User: A lysine on a strand of ribosomal protein bL21, from candidate-phyla bacteria, meets a nanobody through both a salt bridge and hydrogen bonds. How do mutations in the nanobody affect this interface?

Target: MSKYAIIETGGKQYRVEEGQPVITERLPDSQAGSKVAFDRVLVIGAEGKTKIGQPYVKGAKVSGTVAAEFKGEKIKVFKYKRKTRQARRRGHRQIYTKTLIQEIRG

Starting nanobody: QVQLVESGGGLVQPGGSLRLSCAASGFTYSDPIMIWVRQAPGKGPEWIAYIVLSTIKFRDDSTKGRFTISRDNAKNTLYLQMTSLKPEDTALYYCAREGDYYTVHLYRGPGTQVTVSS

Expert: Every structure and binding effect here is predicted by computation, not measured. Numbering runs sequentially along each chain rather than by an antibody scheme. Each mutant is made from and compared with the current lead, initially the starting nanobody.

User: What do Thr103→Glu and Val104→Ile do together in CDR3?

Expert: They are expected to reduce affinity sharply. Thr103 makes a backbone hydrogen bond to that lysine, target Lys98, while Val104 rests on target Pro21, Val22 and Ile23. The mutant has no reliable pose, and neither mutation can be blamed alone.

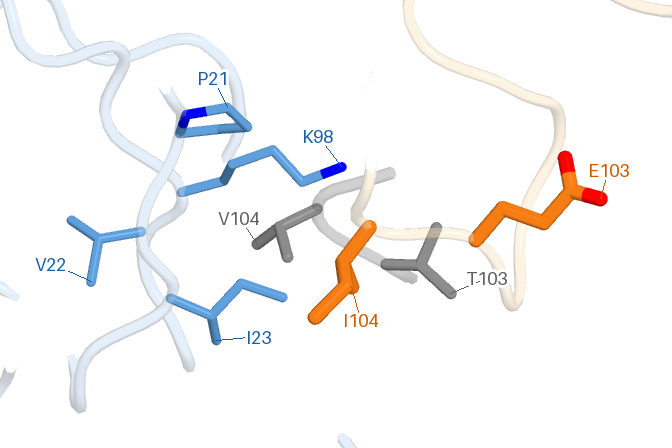
Thr103→Glu and Val104→Ile overlaid on the lead's pose, with old side chains gray, new ones orange, and target Pro21, Val22, Ile23 and Lys98 blue. The close-ups each come from a single predicted structure, whose polar contacts are dashed; the description keeps to bonds found in a majority of the models.

User: And Val104→Phe alone?

Expert: It ranks far worse. Valine's fit against the target's hydrophobic patch gives way to an uncertain pose, perhaps because the ring is too bulky.

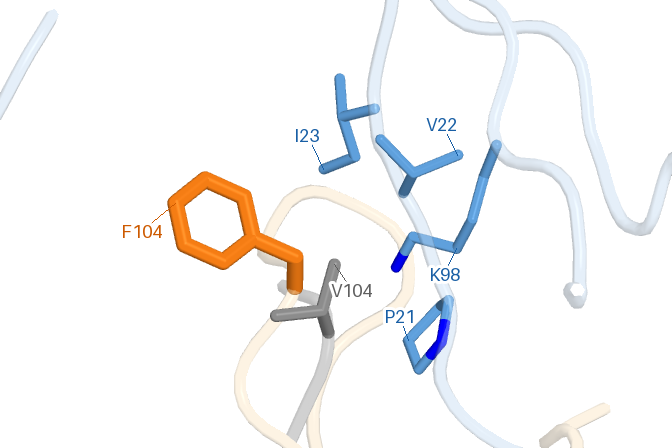
Val104→Phe with target Pro21, Val22, Ile23 and Lys98.

User: What about Glu98→Gln in CDR3?

Expert: Predicted binding is greatly reduced. Binder Glu98 forms the salt bridge with target Lys98, and the mutant cannot be placed confidently. Glutamine is similar in size but neutral, which suggests that the charge matters.

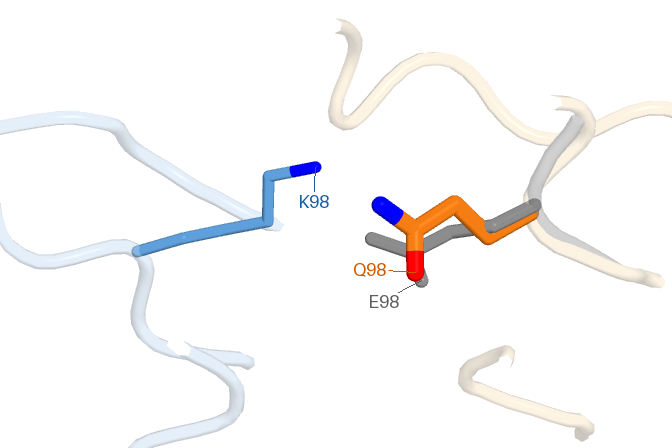
Glu98→Gln overlaid on the lead's pose, beside target Lys98.

User: How does Phe58→Ile in CDR2 fare?

Expert: It is expected to be a much weaker binder. Phe58 only grazes target Gln102, yet the mutant lacks a dependable pose. The contacts do not explain this.

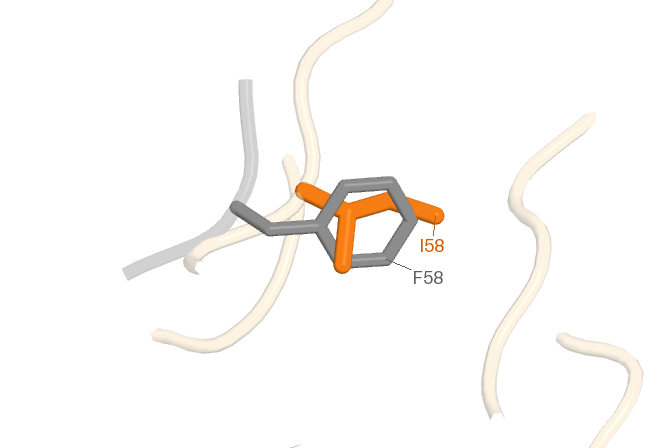
Phe58→Ile overlaid on the lead's pose, with no target residue near enough to draw.

User: Suppose Leu53→Ala in CDR2 comes with Glu98→Lys?

Expert: The pair ranks far worse. Leu53 touches target Ala32 in the lead, but the mutant's contacts are uncertain. Lysine in place of the bridging glutamate could repel target Lys98, though the two effects cannot be separated.

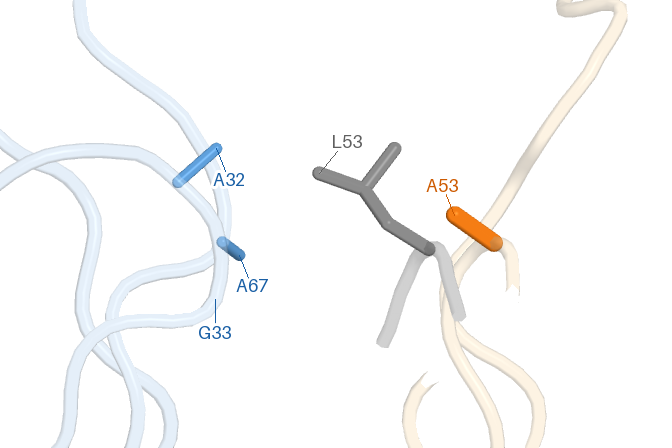
Leu53→Ala overlaid on the lead's pose, near target Ala32, Gly33 and Ala67.

User: What does Ile35→Gln do in CDR1?

Expert: It is expected to reduce affinity greatly. Ile35 lies against target Leu100, and no convincing pose emerges with glutamine. A polar amide probably suits that greasy neighbour poorly.

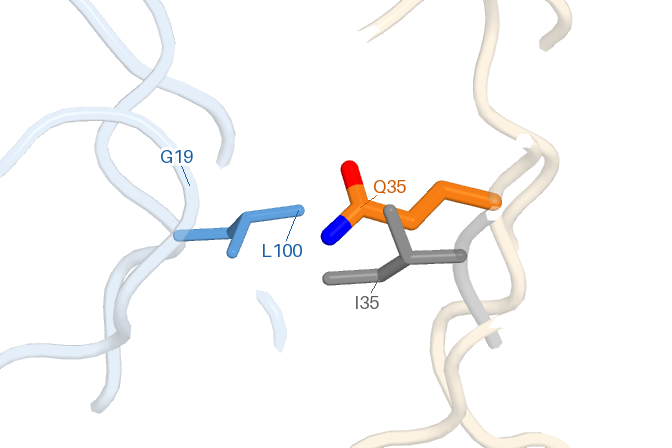
Ile35→Gln with target Gly19 and Leu100.

User: And Val104→Lys?

Expert: Predicted binding is sharply reduced, and the pose is unresolved. A long, charged side chain seems a poor substitute for compact valine on target Pro21, Val22 and Ile23.

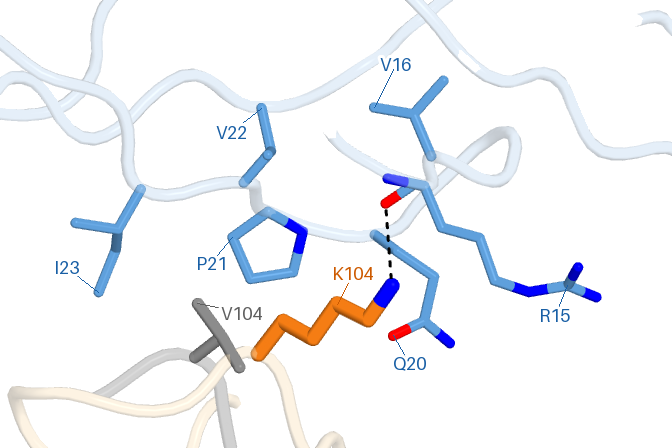
Val104→Lys with target Arg15, Val16 and Gln20 through Ile23.

User: What about Arg59→Tyr in CDR2?

Expert: This mutant ranks far worse. Arg59 forms a salt bridge with target Glu18. Tyrosine cannot supply the positive charge, which may be why no trustworthy pose remains.

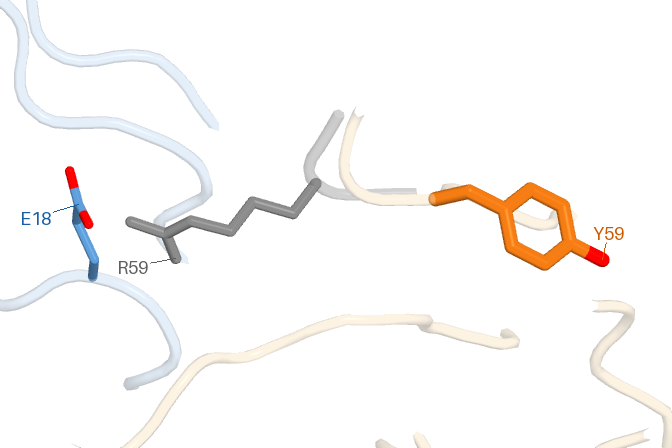
Arg59→Tyr overlaid on the lead's pose, beside target Glu18.

User: How about Glu98→Pro?

Expert: A much weaker binder is expected, with no clear placement. Proline removes the charge that pairs with target Lys98 and may also distort the base of CDR3.

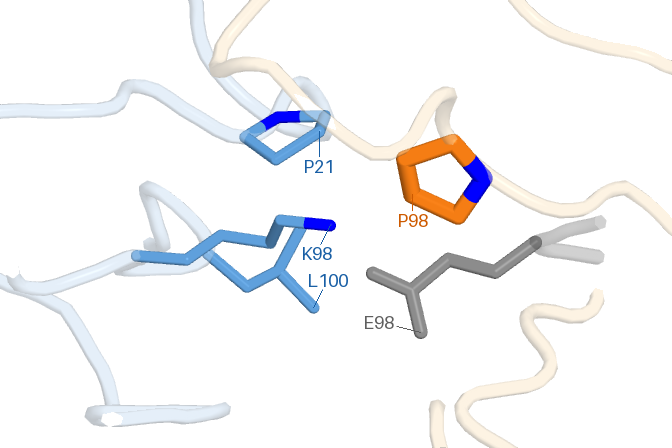
Glu98→Pro overlaid on the lead's pose, near target Pro21, Lys98 and Leu100.

User: And Val52→Ala in CDR2?

Expert: It ranks worse. Val52 nestles against target Thr65, Ala67 and Leu100. Alanine probably underfills that space, although its pose is uncertain.

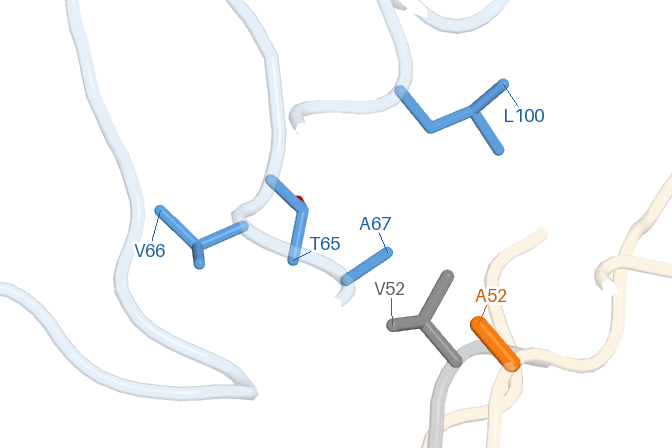
Val52→Ala with target Thr65, Val66, Ala67 and Leu100.

User: What does Tyr101→Pro do in CDR3?

Expert: It is expected to enhance affinity greatly, and this mutant becomes the current lead. Proline gives up tyrosine's contact with target Phe70 but keeps the backbone hydrogen bond to target Lys98. Elsewhere, binder Thr55 gains a hydrogen bond to the backbone of target Gly33. Proline restricts backbone motion, so it may hold the loop in a shape suited to binding.

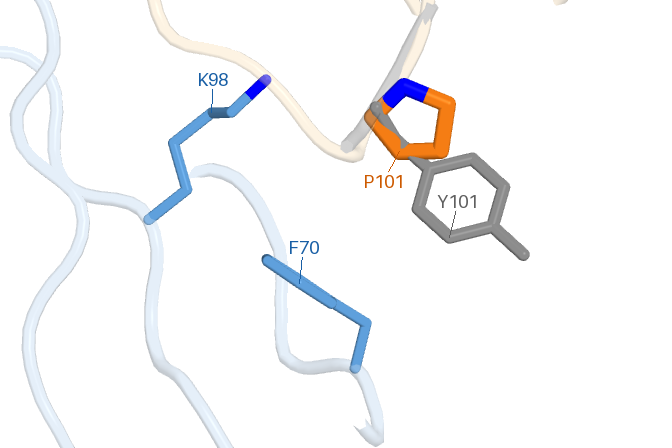
Tyr101→Pro with target Phe70 and Lys98.

User: What about Leu106→Ser in the same loop?

Expert: Predicted binding is greatly reduced. Leu106 leans on target Pro21, whereas the mutant has no reliable pose. Small, polar serine presumably cannot replace that hydrophobic contact.

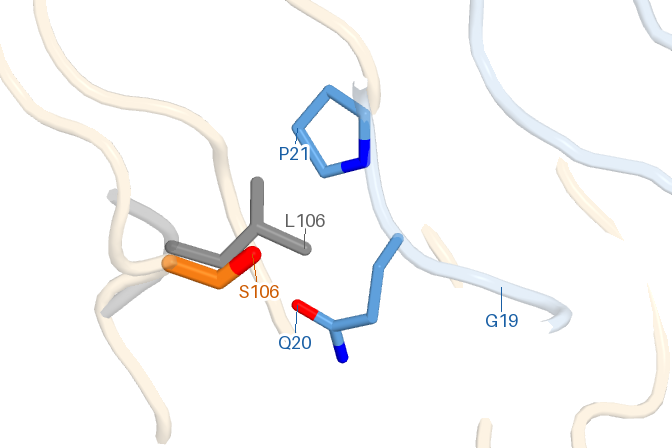
Leu106→Ser overlaid on the lead's pose, near target Gly19, Gln20 and Pro21.

User: And Leu53→Ile together with Thr103→Ser?

Expert: The pair ranks better, so both join Pro101 in the current lead. Ile53 keeps the contact with target Ala32 and also reaches Gly33, while Ser103 preserves the backbone hydrogen bond to target Lys98. The added packing may help, but neither mutation can be credited alone.

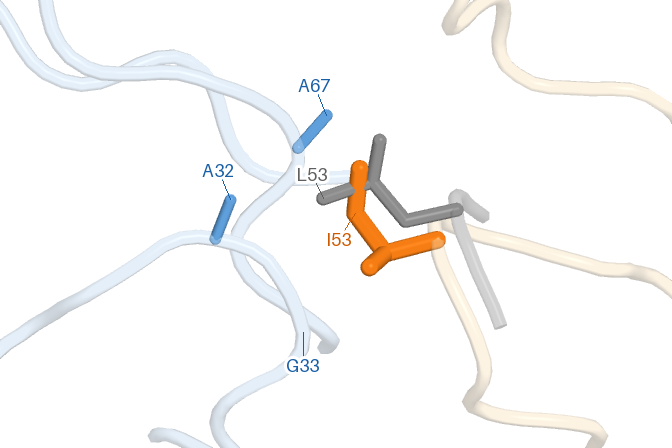
Leu53→Ile with target Ala32, Gly33 and Ala67.

User: How does Thr55→Val in CDR2 fare?

Expert: Predicted binding is essentially unchanged, and the lead keeps threonine. Valine still touches target Gly33 and Thr65 but loses the hydrogen bond to Gly33, and binder Ile53 loses its contact with that glycine. The hydrogen bond appears dispensable when the shape is preserved.

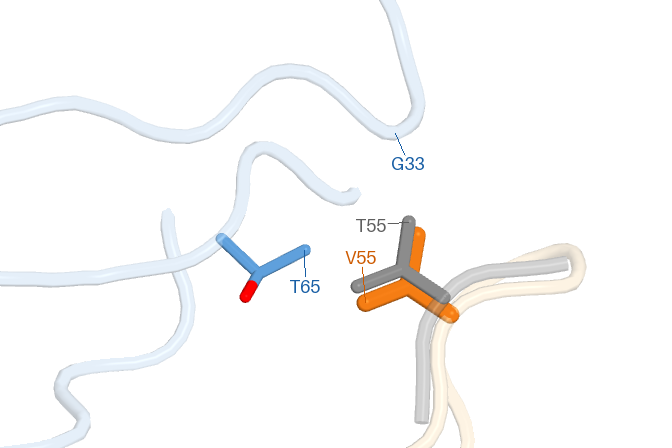
Thr55→Val with target Gly33 and Thr65.

User: And Thr55→Ile?

Expert: It is expected to be a weaker binder. Isoleucine lacks the hydrogen bond and only brushes target Gly33 and Thr65. Binder Ile53 and Lys57 also lose contact with target Gly33 and Gln102, respectively. Since valine is tolerated, the extra bulk is the likelier cause.

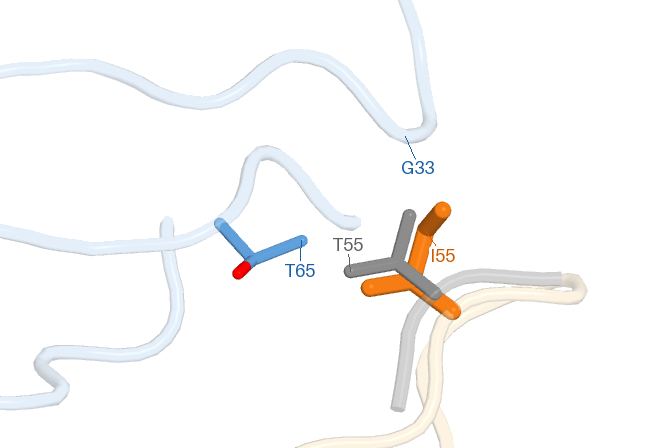
Thr55→Ile with target Gly33 and Thr65.

User: What about Glu98→Asp?

Expert: Predicted binding is improved, and Asp98 enters the current lead. The salt bridge with target Lys98 persists, although binder Pro101 loses its backbone hydrogen bond to that lysine. The contacts alone do not explain the gain, but a shorter acid may pair with less loss of flexibility.

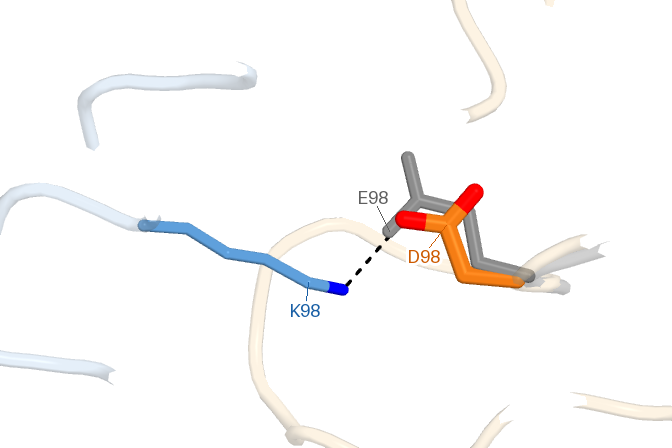
Glu98→Asp with target Lys98.

User: What does Tyr102→Ala do in CDR3?

Expert: It ranks about the same, so tyrosine stays. Alanine still contacts target Phe70, suggesting that the tyrosine ring adds little.

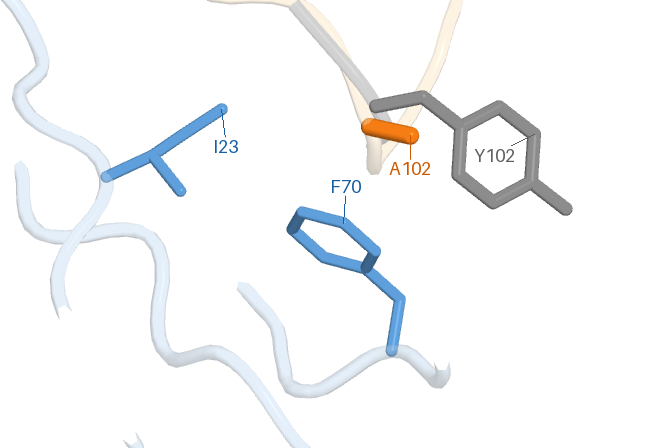
Tyr102→Ala with target Ile23 and Phe70.

User: And Asp100→Ser in CDR3?

Expert: Predicted binding is about unchanged, and the lead retains aspartate. Both residues hydrogen-bond to target Lys98 through their backbone, which probably explains the tolerance.

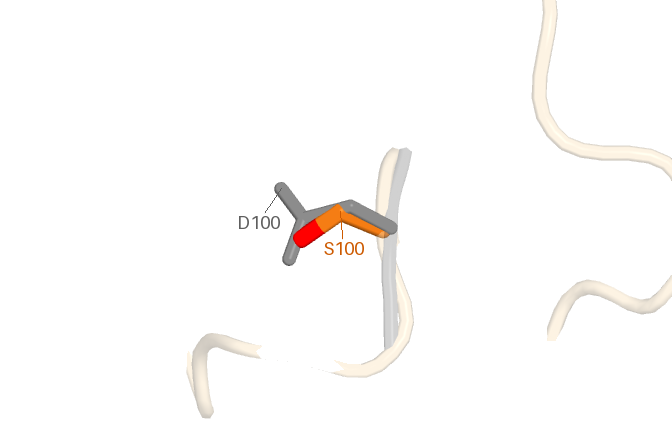
Asp100→Ser, with no target residue near enough to draw.

User: Which design ranks best overall?

Expert: The one carrying Leu53→Ile, Glu98→Asp, Tyr101→Pro and Thr103→Ser. It ranks far better than the start, and its interface is predicted with confidence.

Final nanobody: QVQLVESGGGLVQPGGSLRLSCAASGFTYSDPIMIWVRQAPGKGPEWIAYIVISTIKFRDDSTKGRFTISRDNAKNTLYLQMTSLKPEDTALYYCARDGDPYSVHLYRGPGTQVTVSS

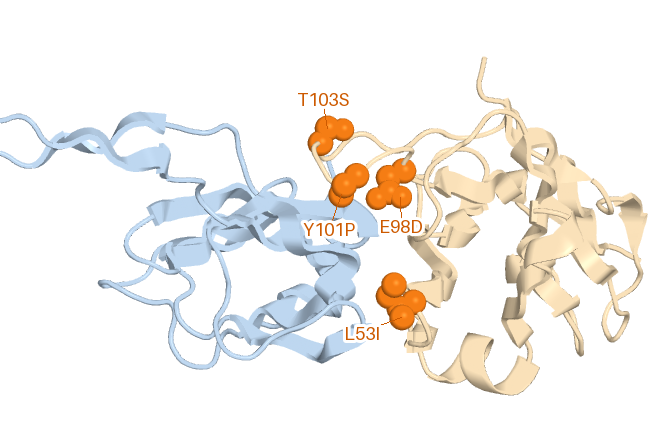
The whole final complex, with the target pale blue, the binder pale orange and side chains that differ from the start as orange spheres.

User: What does this target want from a binder?

Expert: The predictions favor hydrophobic cover of its strands, supported by matched charges. That means an acid at binder position 98 for target Lys98, preferably aspartate, and Arg59 for target Glu18. Binder Ile35 and Val52 cover target Leu100, while Val104 and Leu106 cover the patch around target Pro21. Binder Trp47 and Tyr50 add packing and hydrogen bonds, though no mutant probes them.

The predictions also favor proline at binder position 101, Ile53 with Ser103, and keeping Phe58 despite its slight contact. Binder position 100 tolerates serine, 102 alanine and 55 valine. They disfavor neutralizing either salt bridge, polar replacements at 35 or 106, shrinking 52, enlarging 55, and bulk or charge at 104.